# Design review: a nanobody against a LexA repressor DNA-binding domain-containing protein

The target was a LexA repressor DNA-binding domain-containing protein from Enterobacteriaceae.

Target sequence: MLLQNLTPRQQEVYDLLLFYIRQHGYPPTMKELAGLIGVRSVNAVAEHLKALERKGLINQVRGAARGITIVGNKEPVLAVQLLNALLNHEPGARARAEEFVRLYEGGQ

Starting nanobody, numbered sequentially along the chain: QVQLVQSGGGLVQAGGSLRLSCAASVRTITINLEGWYRQAPGKQRELVADIYRNGFILYADSGKGRFTISRDNAKNTVYLQMNRLKPEDTAVYYCHAIIKIRYYSQAWGQGTQVTVSS

All structures and binding changes described here were computed predictions for each variant, and none was measured.

Step 1. R53→K, in CDR2, was predicted to be neutral. Arginine had formed a salt bridge with target E12 and a hydrogen bond to the backbone of target I37. Lysine lost both but kept the main-chain bond to target G35 and the contact with G38, so the extra polar links seemed dispensable. The starting design was retained.

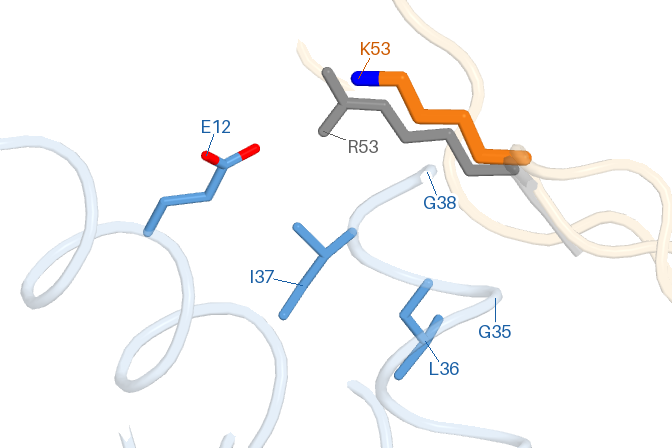
R53→K near target E12, G35, I37 and G38, with the old side chain gray, the new one orange and target residues blue. Only one of the repeated predictions is pictured each time, with dashes for its possible hydrogen bonds; the text counts only contacts that most of the models share.

Step 2. F56→S/S105→T also left predicted binding about the same and was not kept. In CDR2, the ring of F56 had rested against target K31, whereas serine only grazed target G35. Position 105, in CDR3, brushed target F19 with either side chain. Neither position appeared essential.

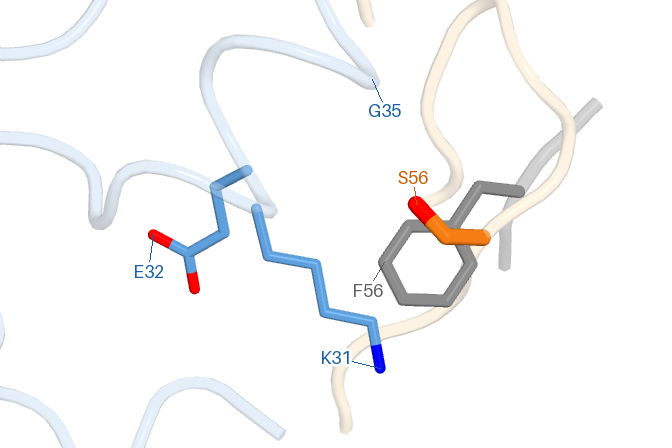
F56→S beside target K31, E32 and G35.

Step 3. R53→L/Y104→F had a positive predicted effect and became the best design so far. Leucine kept the links to target G35 and G38. In CDR3, phenylalanine still covered target E12, D15, L16 and F19, although it lacked tyrosine's hydrogen bond to E12. Both mutations thus released E12, which formed a new salt bridge with binder K100, while binder N32 lost its side-chain contact with target L36. The new charge pairing may have helped, but neither mutation could be credited alone.

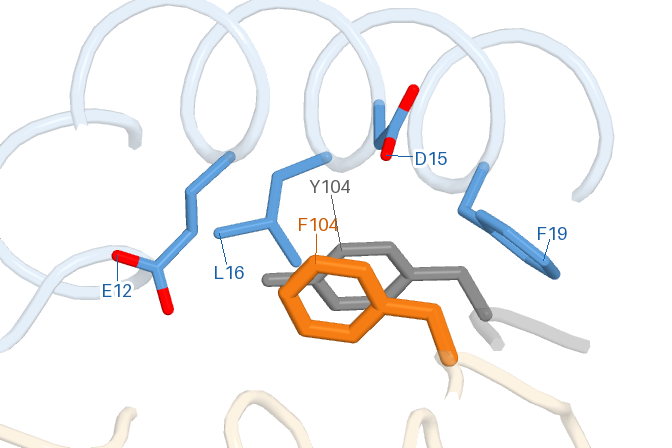
Y104→F with target E12, D15, L16 and F19.

Step 4. D50→N/Y52→N was predicted to be very harmful, and the pair was dropped. The complex could no longer be modelled reliably. In CDR2, D50 had hydrogen-bonded to target H24, and Y52 had lain against target Y20, E32, G35 and L36. Removing that broad ring was a plausible cause, though the lost charge at 50 could also have mattered.

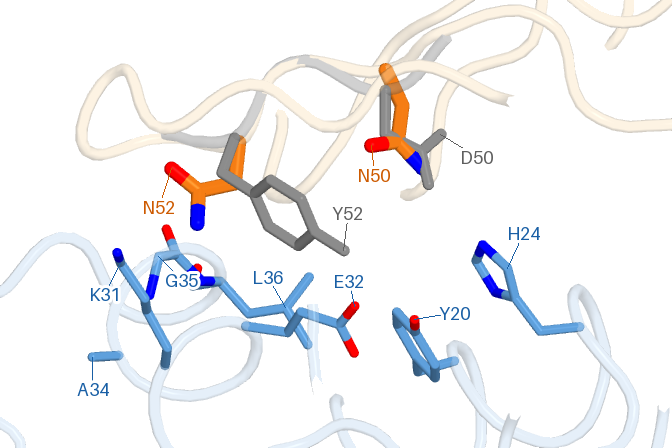
D50→N/Y52→N laid onto the earlier pose, near target Y20, H24, E32, G35 and L36.

Step 5. For Y52→N/L58→E, the predicted effect was strongly negative, again with no dependable binding arrangement. Binder L58 had only skimmed target E32, and a glutamate there might have repelled it. The mutation shared with step 4, however, pointed toward Y52. The step 3 design stood.

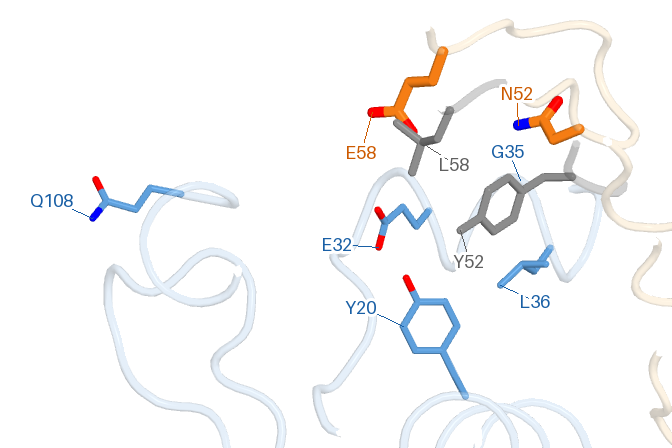
Y52→N/L58→E with target Y20, E32, G35 and L36.

Step 6. N54→F, in CDR2, was predicted to be severely harmful and was discarded. Asparagine had nestled against target G35 and G38, hydrogen-bonding to the backbones of G35 and V39. The variant could not be placed with confidence. A bulky ring without polar groups probably suited this close approach to the target's main chain poorly.

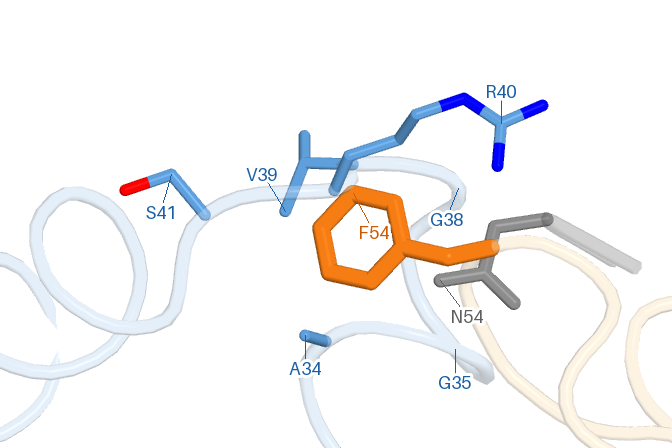
N54→F laid onto the earlier pose, near target G35, G38 and V39.

Step 7. N32→K, in CDR1, had a negative predicted effect and was not adopted. Asparagine had touched target L16 and hydrogen-bonded to the backbone of target L36. Lysine still touched L36 and reached target E12 for a salt bridge, but the binder shifted. Binder L33 left target Y20, and framework Y37 lost its hold on target Q23, which bonded to binder Q106 instead. The salt bridge apparently did not repay the disturbed fit.

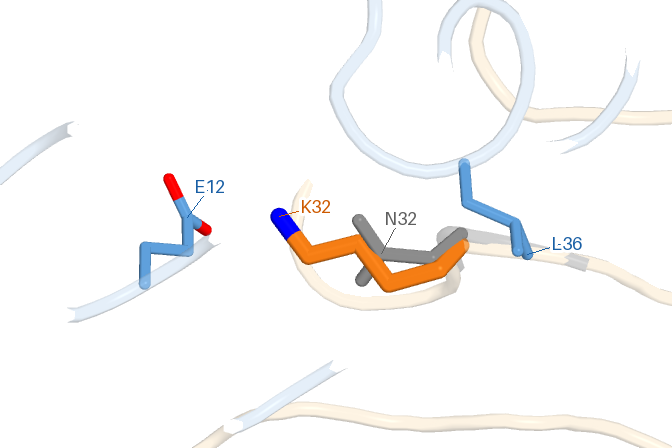
N32→K with target E12 and L36.

Step 8. Y52→D was predicted to be highly harmful on its own and was rejected. No trustworthy complex emerged. Aspartate was too small to replace the ring against target Y20 and L36, and it would have brought a negative charge near target E32. This was direct support for the importance of binder position 52.

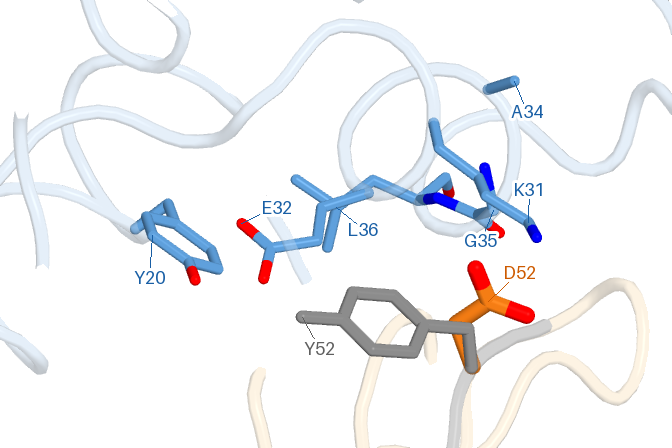
Y52→D laid onto the earlier pose, near target Y20, E32, G35 and L36.

Step 9. The predicted effect of N32→I/L53→A was sharply negative, so neither was kept. Isoleucine touched target L36 but could not hydrogen-bond to its backbone. Alanine lost the bond to target G35 and the contact with G38. As in step 7, binder L33 and Y37 came away from target Y20 and Q23. That repetition suggested N32 helped seat the binder, although either mutation might have caused the decline.

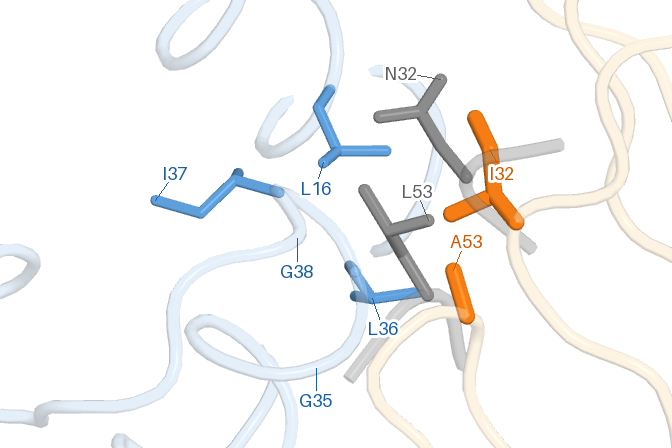
N32→I/L53→A with target L16, G35, L36 and G38.

Step 10. L58→W, in CDR2, was predicted to be helpful and joined the step 3 mutations in the best design so far. Tryptophan, like leucine, made only glancing contact with target E32, so the contacts did not explain the gain.

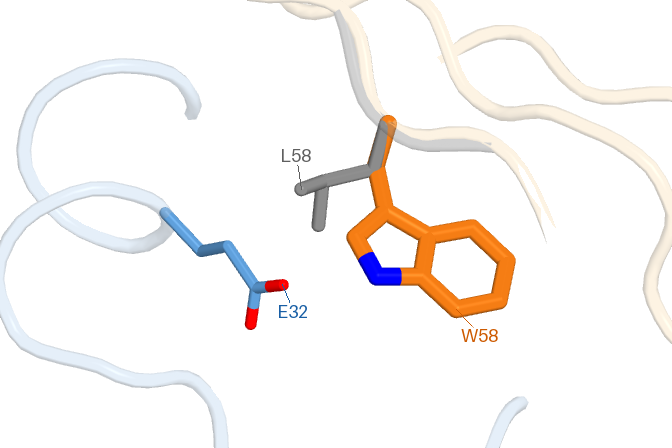
L58→W beside target E32.

Step 11. L53→R/F56→E was predicted to be very harmful and was set aside. The binder's placement became uncertain. L53 had lain against target G35 and G38, and F56 against target K31 and E32. Arginine had been tolerated at 53 in the starting design, which cast more suspicion on the glutamate. Since serine at 56 had been tolerated in step 2, repulsion from E32 seemed likelier than simple loss of the ring.

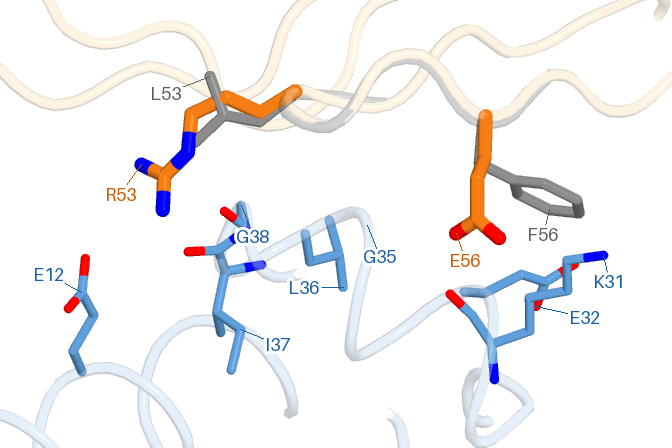
L53→R/F56→E laid onto the earlier pose, near target K31, E32, G35 and G38.

Step 12. Y52→K had a large negative predicted effect and was not carried forward. Tyrosine had hydrogen-bonded to target Y20 while covering Y20, E32, G35 and L36. The variant docked differently, with lysine bonded to the backbone of target R22 and lying against Q23, H24 and L78. A charge complementary to E32 was evidently no substitute for the ring.

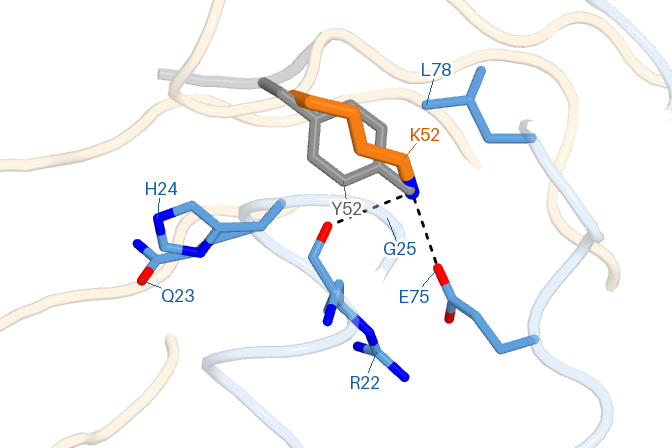
Y52→K in the variant's pose, with target R22, Q23, H24 and L78.

Step 13. Y52→H was likewise predicted to be very harmful, yielding no reliable complex, and tyrosine stayed. Histidine was aromatic but smaller and more polar. The site between target Y20 and L36 seemed to need tyrosine's larger nonpolar face, and perhaps its hydroxyl.

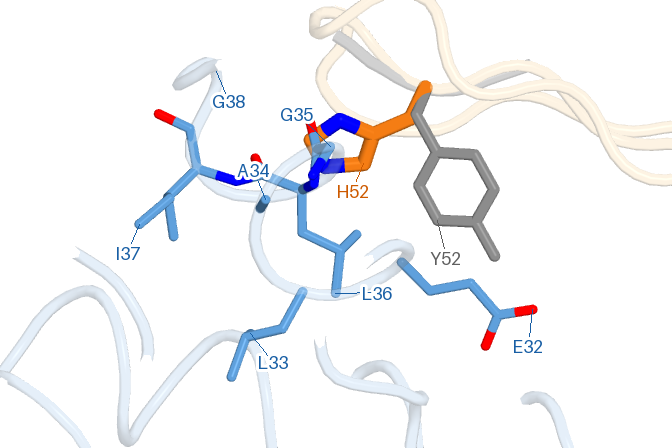
Y52→H laid onto the earlier pose, near target E32, G35 and L36.

Step 14. L53→Y/Q106→L was predicted to be harmless but offered no clear gain, so it was not kept. Tyrosine preserved the links to target G35 and G38. In CDR3, leucine settled against target F19, R22 and Q23, which glutamine had only brushed. Binder Y37 moved its hydrogen bond to the backbone of Q23, and binder L47 and I98 gained contacts with target H24 and Y20, respectively. More contact did not translate into better predicted binding.

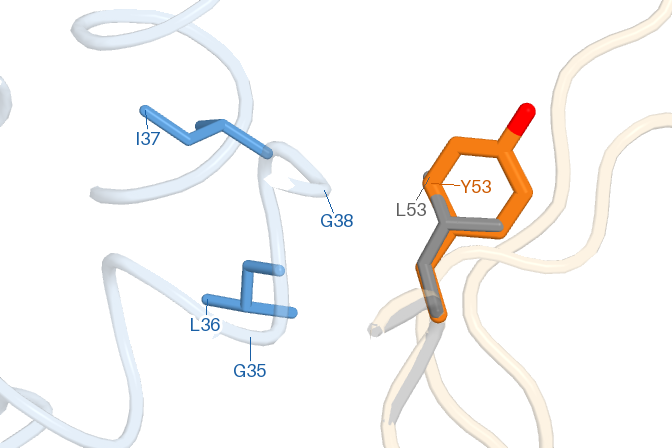
L53→Y with target G35, L36, I37 and G38.

Step 15. L53→S was predicted to be strongly harmful, and leucine remained. Serine kept the main-chain bond to target G35 and added hydrogen bonds to the backbones of G35 and G38, but lost the snug contact with G38. Arginine, lysine, leucine and tyrosine had all provided that contact in tolerated designs, whereas alanine had not. Side-chain bulk therefore seemed to matter more here than extra hydrogen bonds.

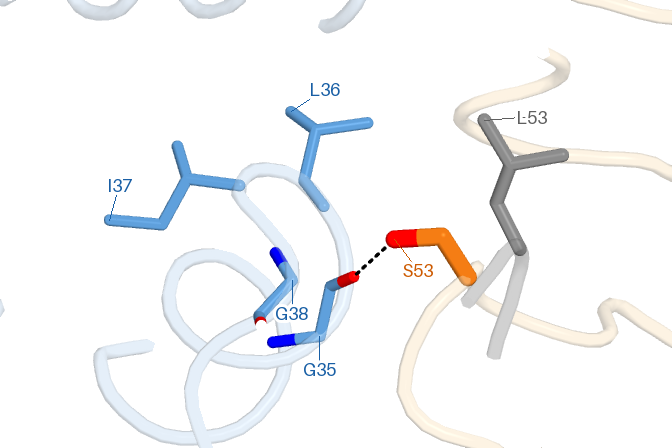
L53→S with target G35, L36, I37 and G38.

Step 16. The predicted effect of Q106→A was positive, making this the best design so far. Alanine sat against target F19 and Q23, where glutamine had made only light contact. Binder I98 also reached Q23, while binder Y37 and H96 no longer pressed against it, and Y37 bonded to its backbone instead. The small side chain may have let CDR3 settle more comfortably against this helix.

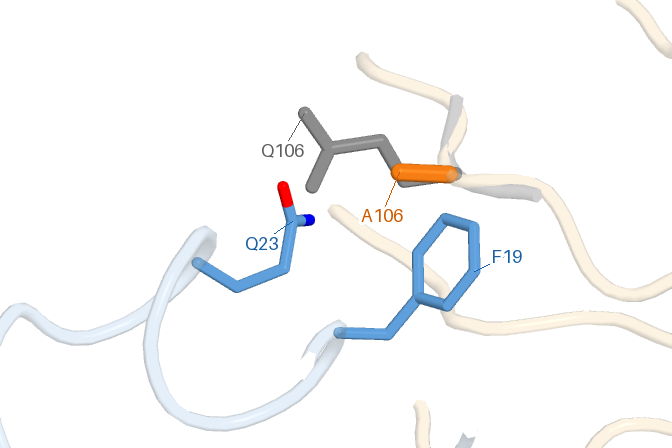
Q106→A with target F19 and Q23.

Step 17. K100→Y, in CDR3, was predicted to be very harmful and was rejected. It removed the salt bridge to target E12 that had appeared in step 3, and the modelled complex became unreliable. The lost charge, the added bulk or both could have been responsible.

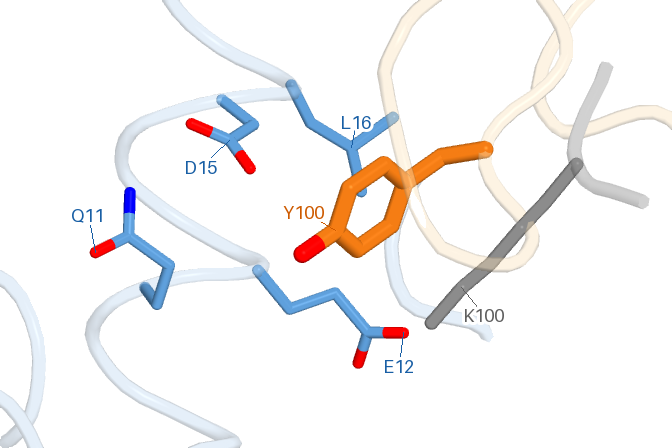
K100→Y laid onto the earlier pose, near target Q11, E12, D15 and L16.

Step 18. F104→L made little predicted difference and was not adopted. Leucine lost contact with target E12 but still covered D15, L16 and F19, suggesting that this patch needed a hydrophobic side chain but not necessarily a ring.

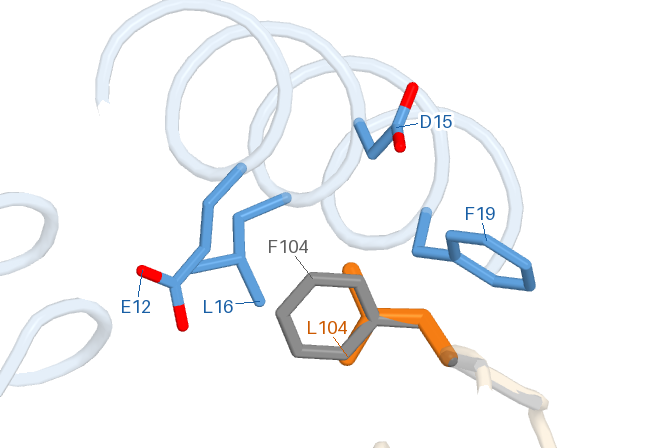
F104→L with target E12, D15, L16 and F19.

The best design overall came from step 16 and carried R53→L/L58→W/Y104→F/Q106→A. It had a confidently modelled interface and was predicted to bind far better than the starting nanobody.

Final sequence: QVQLVQSGGGLVQAGGSLRLSCAASVRTITINLEGWYRQAPGKQRELVADIYLNGFIWYADSGKGRFTISRDNAKNTVYLQMNRLKPEDTAVYYCHAIIKIRYFSAAWGQGTQVTVSS

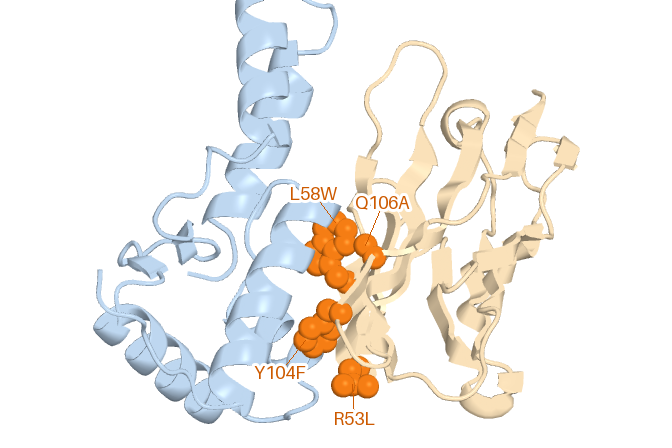
The final complex, with the target pale blue, the binder pale orange and side chains that differ from the start as orange spheres.

The predictions favored a binder that covered the target's helical surface at L16, F19, Y20 and L36 and hydrogen-bonded to the backbone from G35 to V39. On the binder, this meant tyrosine at 52, compact asparagines at 32 and 54, a sizeable side chain at 53, and lysine at 100 paired with target E12. Phenylalanine or leucine suited 104, alanine suited 106, and tryptophan was preferred at 58 for unclear reasons. Binder Y37, D50 and H96 supplied hydrogen bonds to target Q23 and H24, although none was tested alone.

The predictions disfavored every tested replacement of binder Y52, small residues at 53, a ring at 54 or 100, and lysine at 32. Glutamate at 56 or 58, near target E32, was also suspect, but was seen only alongside other mutations. Added salt bridges and hydrogen bonds did not improve predicted binding when they came at the expense of the existing fit.